# Mutating a minibinder against a DUF5659 domain-containing protein

The target is a DUF5659 domain-containing protein from Pseudomonadota.

Target sequence: MKQNICTSDIVLAATLKVQGFQLDRIEKQGNRGIFHFPDVPRSTIQDFDLGKCLVEPAEFNNAIKALTTATRRII

Starting binder sequence: QDEEDEFFRIYEKFVKAMQKRVREIVKNNDLGDLSDDEVKRLFSSLSDLVPEYQGEFTEFAEENDDAEDFVEELFDEDSIYRLFLLLLRSLS

Co-folded model of the target and the binder:
Amino acid sequence: MKQNICTSDIVLAATLKVQGFQLDRIEKQGNRGIFHFPDVPRSTIQDFDLGKCLVEPAEFNNAIKALTTATRRII
Amino acid sequence: QDEEDEFFRIYEKFVKAMQKRVREIVKNNDLGDLSDDEVKRLFSSLSDLVPEYQGEFTEFAEENDDAEDFVEELFDEDSIYRLFLLLLRSLS
Repeated sequence: MKQNICTSDIVLAATLKVQGFQLDRIEKQGNRGIFHFPDVPRSTIQDFDLGKCLVEPAEFNNAIKALTTATRRII
Repeated sequence: QDEEDEFFRIYEKFVKAMQKRVREIVKNNDLGDLSDDEVKRLFSSLSDLVPEYQGEFTEFAEENDDAEDFVEELFDEDSIYRLFLLLLRSLS
């Protein structure tokens, strides 16, 4: 089963980005980015919560930077 | 450069420092079948890292009360623990 994920957790968002899920949009609420990913399998969220996800470290760092940079550009 | 830019840069540095510490944990430990207690002990070994970067954020946030709440959300123990688990599995 898939769901649309809306999260302010940048660790989760960077993990989803590295795993190839499409970032649909970013909302800015104060200093926080709210990241929207459509069609994320429920099992992926369960794996993340259980510490079972794998990410390549350099790709994860690049994803964090991309998300923080994109959030800063929102006015 | 505004306060948001500096805030995100500090967080990016924190994530990189966390990765370095986890790589050291991986090198220095037998990561076969770790028990939940052993994982928590390894997480506790990072107890000095969070105050170091939280202190940088606190200095930054003293000029902005709203930033203090934001720092508390980012350094929530559950969020830091999930980052630790992600890195531990990924760097093993």

All structures and binding outcomes here were predicted by a model, and none was measured in an experiment.

## Helix 1 and its surroundings

The first mutant, Gln1Ser, was predicted to strengthen binding. Neither glutamine nor serine made a lasting contact with the target from this loop at the binder's N-terminus, so the contacts offered no explanation. The mutant became the parent, the best design so far, on which further mutations were made and against which they were compared.

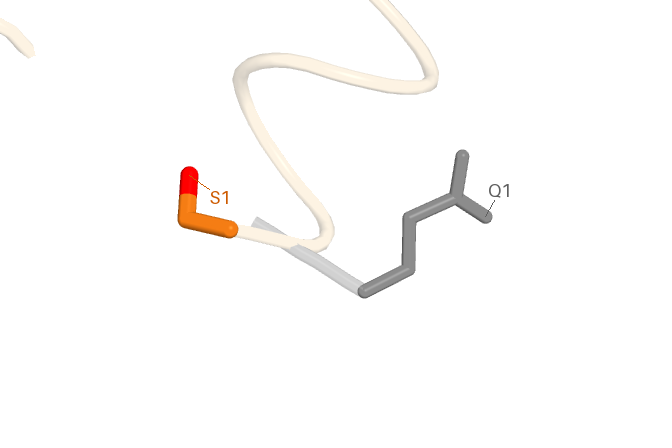
Gln1Ser, with no target residue close enough to draw; close-ups show the old side chain in gray, the new one in orange and target residues in blue. Throughout, dashed lines are the polar contacts of just the one model drawn; the text goes by what most predictions agree on, which may be fewer bonds.

Lys16Ala left the binder much less likely to bind, by the model. Lys16, on helix 1, had only grazed the target's Asn61, yet with alanine the model could not place the binder reliably. So faint a contact hardly accounted for this, although losing a positive charge from an acidic binder may have mattered. Lys16 stayed.

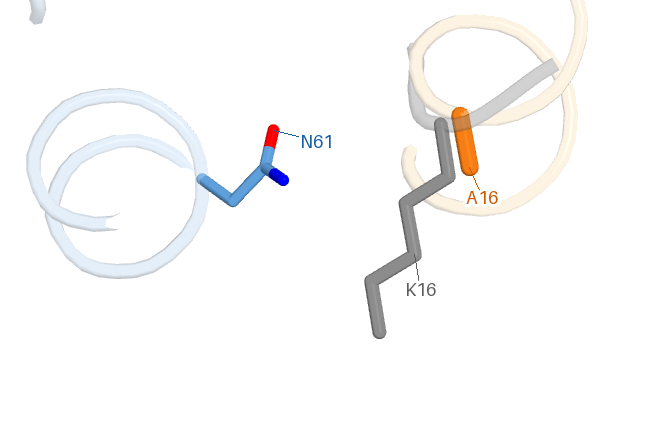
Lys16Ala beside the target's Asn61.

Tyr11Met + Val15Met + Leu83Val was predicted to weaken binding greatly and was dropped. On helix 1, Tyr11 had rested against the target's Ile10 and Ile64, whereas methionine reached only Ile64. Met15 kept valine's contact with the target's Phe60 and added Asn61. On helix 4, Val83 met the target's Val11 and Phe60, as leucine had.

The binder also settled in a different position, gaining some contacts but losing the salt bridges from its Glu4 and Asp5 to the target's Lys28 and Arg72. Hydrophobic replacements could apparently still alter the fit, though no one mutation could be blamed from this mutant alone.

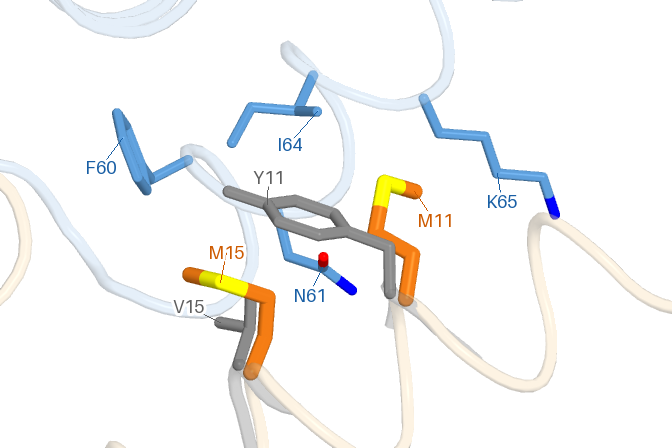
Tyr11Met and Val15Met with the target's Phe60, Asn61, Ile64 and Lys65.

With Glu4Asp, predicted binding weakened sharply. Glu4, early in helix 1, had formed a salt bridge with the target's Lys28, and the aspartate mutant had no dependable placement. Aspartate carries the same charge on a side chain one carbon shorter, which suggested that reach mattered here. The parent kept Glu4.

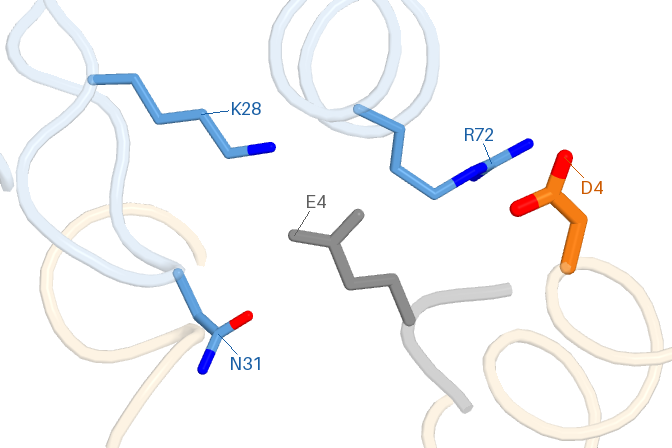
Glu4Asp near the target's Lys28, Asn31 and Arg72.

## Helices 3 and 4, facing the target's Arg32 and Asp49

Phe70Trp made binding far less likely, by the model. Phe70, on helix 3, had lain against the target's Asn31 and Arg32, while tryptophan met Arg72 instead. Elsewhere, the binder's Phe8, Tyr11 and Leu83 lost touch with the target's Arg72, Ile10 and Val11, respectively. The larger ring probably did not fit the original spot and disturbed the wider interface. Phe70 was retained.

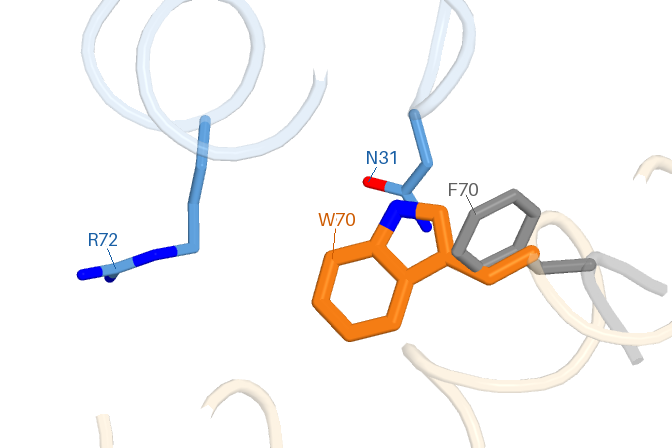
Phe70Trp with the target's Asn31 and Arg72.

Glu3Ala + Asp69Glu + Arg82Lys was predicted to strengthen binding, and all three mutations passed into the new parent. Position 3, on helix 1, had no stable contact before or after. Position 69, on helix 3, went from none to a light touch on the target's Arg32.

On helix 4, Arg82 had contacted only the target's Phe48 in the parent, although it had paired with the target's Asp49 in the starting design. Lys82 lay against both and formed a salt bridge with Asp49. That charge pair was a plausible source of the gain, but the three mutations could not be credited separately.

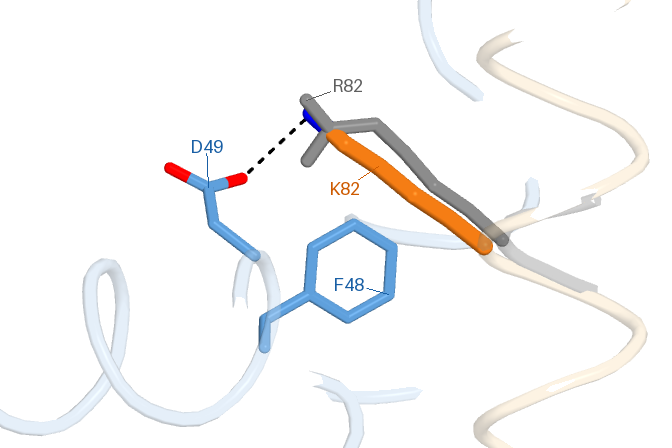
Arg82Lys with the target's Phe48 and Asp49.

The mutant Asp36Glu + Glu73Asp + Lys82Gln was much less likely to bind, by the model, and was discarded. Position 36, on helix 2, stayed out of contact. On helix 3, Asp73 preserved the salt bridge that Glu73 had made with the target's Arg32 but no longer nestled against that side chain. Gln82 still touched the target's Phe48 but lost Asp49, salt bridge included. Any of the changes could have contributed.

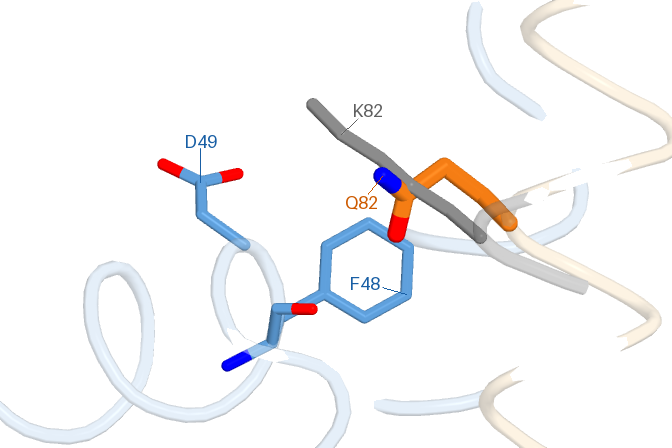
Lys82Gln, from the triple mutant, with the target's Phe48 and Asp49.

Lys82Gln on its own was predicted to weaken binding, though less severely than the triple mutant. This time glutamine rested against the target's Asp49 and hydrogen-bonded to its backbone, while the Phe48 contact and the salt bridge disappeared. A neutral hydrogen bond seemed a poor substitute for a positive charge opposite this aspartate, and Lys82 remained.

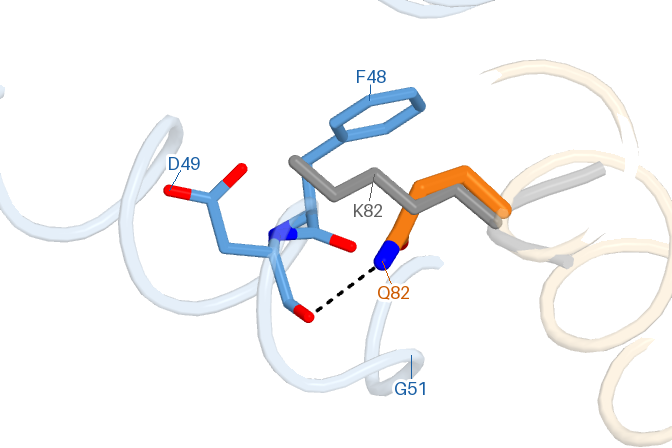
Lys82Gln with the target's Phe48, Asp49 and Gly51.

## Binder positions 12 and 85

For Glu12Ser, the model predicted much weaker binding. Glu12, on helix 1, had stretched along the target's Lys65, whereas serine merely brushed Ile64. The binder's Glu4 and Phe8 also came away from the target's Arg72. Serine has neither glutamate's length nor its negative charge, and either could have mattered beside a lysine. The parent was unchanged.

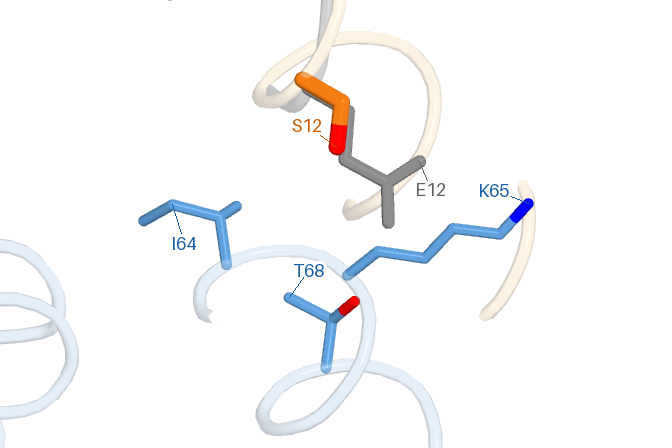
Glu12Ser with the target's Ile64, Lys65 and Thr68.

Leu85Lys was predicted to weaken binding substantially and was not kept. Leu85, on helix 4, had covered the target's Gly51, and with lysine the model found no convincing arrangement of the complex. Glycine has no side chain, so a neighbour can sit close against its backbone. Such a snug site may have tolerated a charged group poorly.

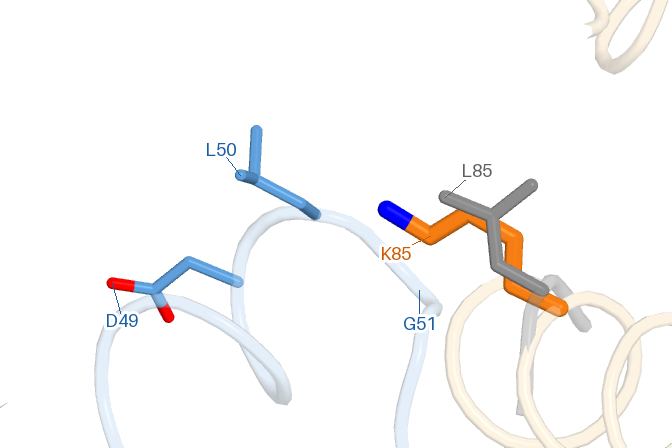
Leu85Lys near the target's Asp49, Leu50 and Gly51.

Leu85Met was far less likely than the parent to bind, by the model. Methionine made only glancing contact with the target's Gly51, and a new hydrogen bond from the binder's Arg89 to the Gly51 backbone did not compensate. Since methionine is uncharged, charge could not explain both results at this position. Both replacements were long and unbranched, suggesting that leucine's compact, branched shape was what fitted. Leu85 stayed.

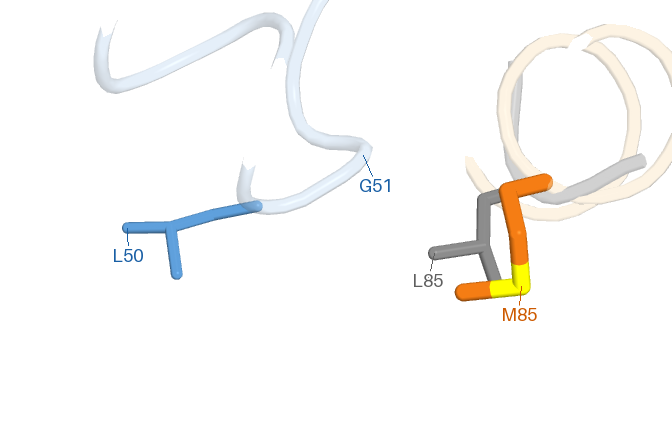
Leu85Met with the target's Leu50 and Gly51.

## Around the target's Arg32 and Arg72

Glu73Asp, made alone, was predicted to strengthen binding and was adopted into the parent. Like glutamate, aspartate lay against the target's Arg32 and formed a salt bridge with it. The new contact was elsewhere, a hydrogen bond between the binder's Ser79 on helix 4 and the target's Asp9. The shorter side chain may have let the surfaces settle closer together. This mutation had earlier been discarded along with Asp36Glu and Lys82Gln, which showed how a combined mutant can conceal a useful change.

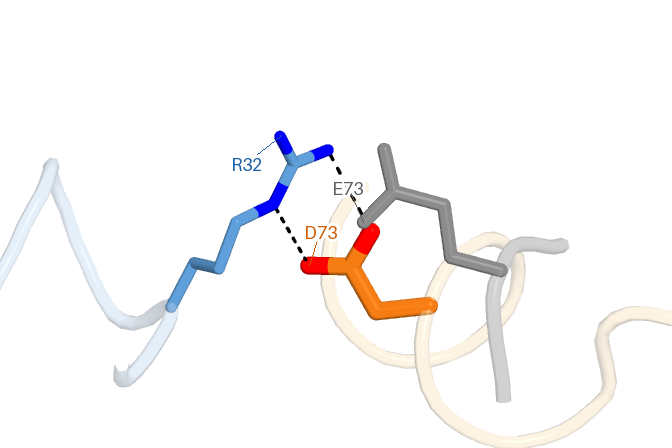
Glu73Asp with the target's Arg32.

Phe8Asn + Glu12Asp + Phe70Ile lowered the modelled likelihood of binding steeply and was set aside. In the parent, Phe8 on helix 1 had spread across the target's Thr68, Thr71 and Arg72. Glu12 had lain along the target's Lys65 and hydrogen-bonded to Thr68, and Phe70 had touched the target's Asn31. The mutant could not be positioned with any certainty. Removing two aromatic rings and shortening an acid plausibly cost much of the fit, but the share of each was unknown.

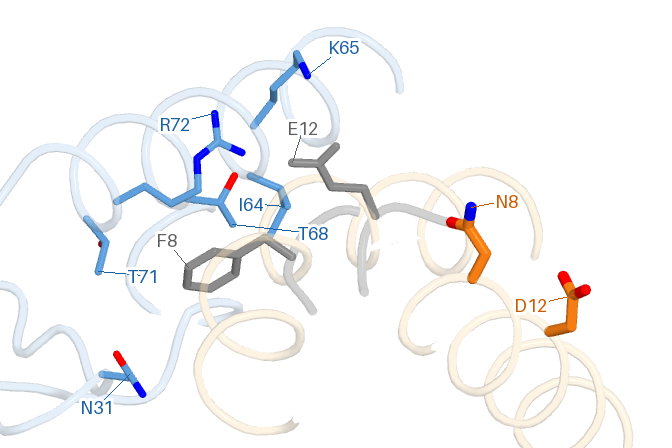
Phe8Asn and Glu12Asp near the target's Asn31, Ile64, Lys65, Thr68, Thr71 and Arg72.

Glu4Asp, now made in the updated parent, was predicted to weaken binding, though less drastically than before. Glu4 had both paired with the target's Lys28 and leaned on Arg72. Aspartate lost the salt bridge and scarcely reached Arg72. This supported the earlier inference that the position needed glutamate's length, and Glu4 was kept.

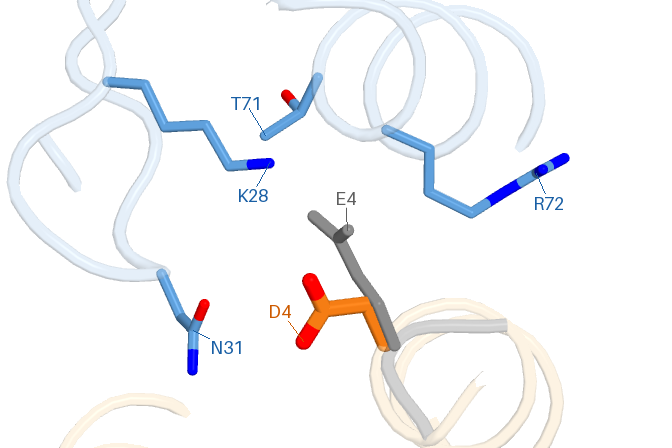
Glu4Asp with the target's Lys28, Asn31, Thr71 and Arg72.

## Helix 4 and the middle of helix 1

Asp78Lys was predicted to weaken binding markedly. Neither residue at this helix 4 position held a contact with the target, and the binder's Arg89 even gained a hydrogen bond to the backbone of the target's Lys52. The contacts therefore did not explain the outcome. Reversing the charge might have unsettled the binder's own helix, but that was conjecture. Asp78 remained.

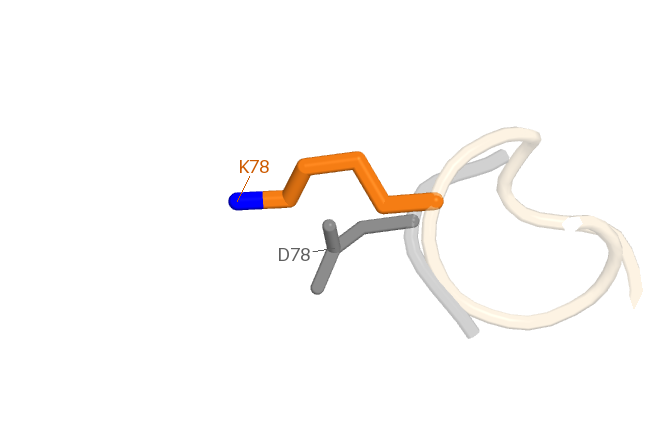
Asp78Lys, with no target residue near enough to be shown.

By the model, Leu83Val alone made the binder much less likely to bind. Valine touched the target's Val11 and Phe60, just as leucine had, but the binder moved. Its Phe8, Val15 and Gln19 picked up the target's Lys65, Asn61 and Pro57, respectively, while its Glu4 and Asp5 lost their salt bridges to Lys28 and Arg72.

This resembled the rearrangement in Tyr11Met + Val15Met + Leu83Val, so valine may have driven that one too. A shorter side chain could perhaps keep its hydrophobic partners only by repositioning the whole binder. The parent kept Leu83.

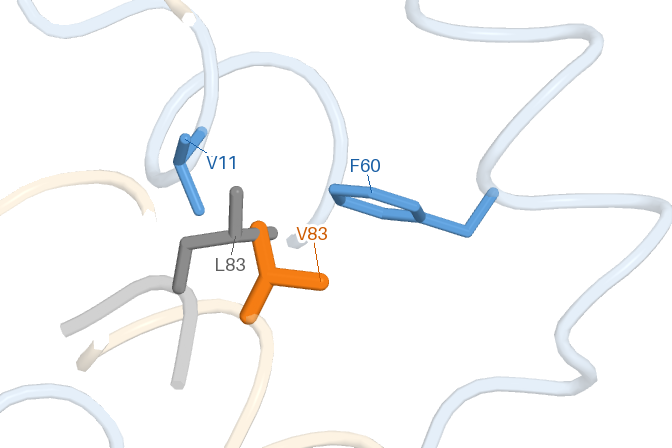
Leu83Val with the target's Val11 and Phe60.

Glu12Asp by itself brought a large weakening of predicted binding and was not carried forward. In place of Glu12's contact with the target's Lys65 and hydrogen bond to Thr68, the model gave no trustworthy complex at all. The charge was preserved, so this result and Glu12Ser together pointed to side-chain length. The mutation may also have been enough to account for the earlier outcome with Phe8Asn and Phe70Ile, leaving their own effects unresolved.

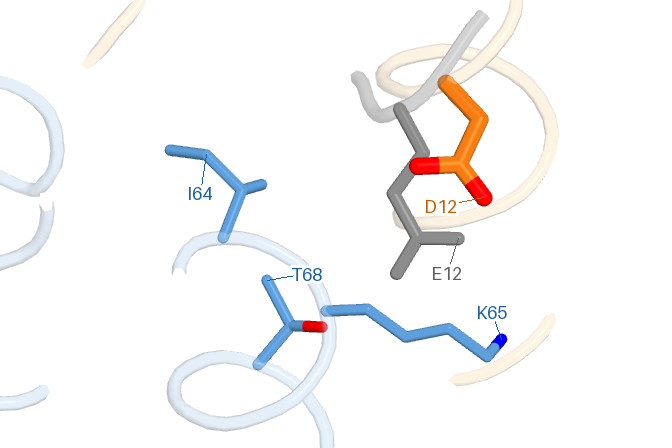
Glu12Asp near the target's Ile64, Lys65 and Thr68.

## What the target wants from a binder

The best design overall carried Gln1Ser + Glu3Ala + Asp69Glu + Glu73Asp + Arg82Lys. It was far more likely to bind than the starting design, by the model, and its interface was predicted with confidence.

Final binder sequence: SDAEDEFFRIYEKFVKAMQKRVREIVKNNDLGDLSDDEVKRLFSSLSDLVPEYQGEFTEFAEENDDAEEFVEDLFDEDSIYKLFLLLLRSLS

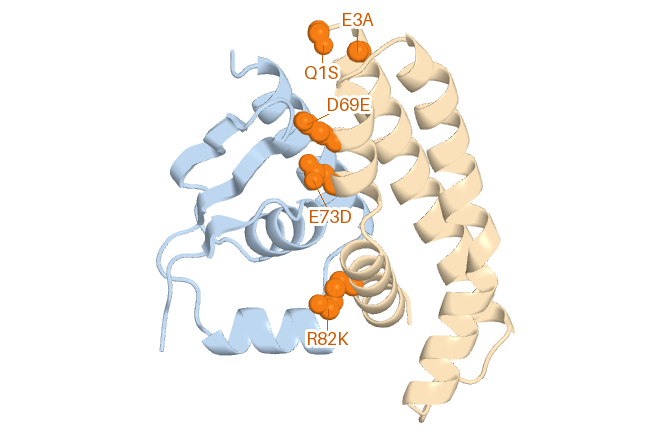
The final complex, with the target in pale blue, the binder in pale orange and the side chains that differ from the start as orange spheres.

The predictions favored a closely fitted hydrophobic centre. The binder's Tyr11, Val15, Leu83 and Leu86 covered the target's Ile10, Val11, Val55, Phe60 and Ile64. Leucine was preferred at position 83, and also at 85, over the target's Gly51. Phenylalanine suited position 70, beside the target's Asn31, better than tryptophan. The binder's Phe8 lay across the target's Thr68, Thr71 and Arg72, although it, Tyr11 and Val15 were never changed singly, and Leu86 was never changed at all.

Around that centre, the predictions favored complementary charges of suitable length: glutamate at binder position 4 for the target's Lys28, glutamate at 12 for Lys65 and Thr68, aspartate at 73 for Arg32, and lysine at 82 for Asp49. The binder's Asp5 also paired with the target's Arg72, and its Gln19, Ser79 and Ser90 hydrogen-bonded to the target's Asn61, Asp9 and Val55 backbone, but none of these was mutated.

The predictions argued against shortening binder residues 4, 12 or 83, enlarging 70, neutralizing 82, or putting a long, unbranched side chain at 85. They also favored keeping the binder's Lys16 and Asp78, even though those residues made little or no contact with the target.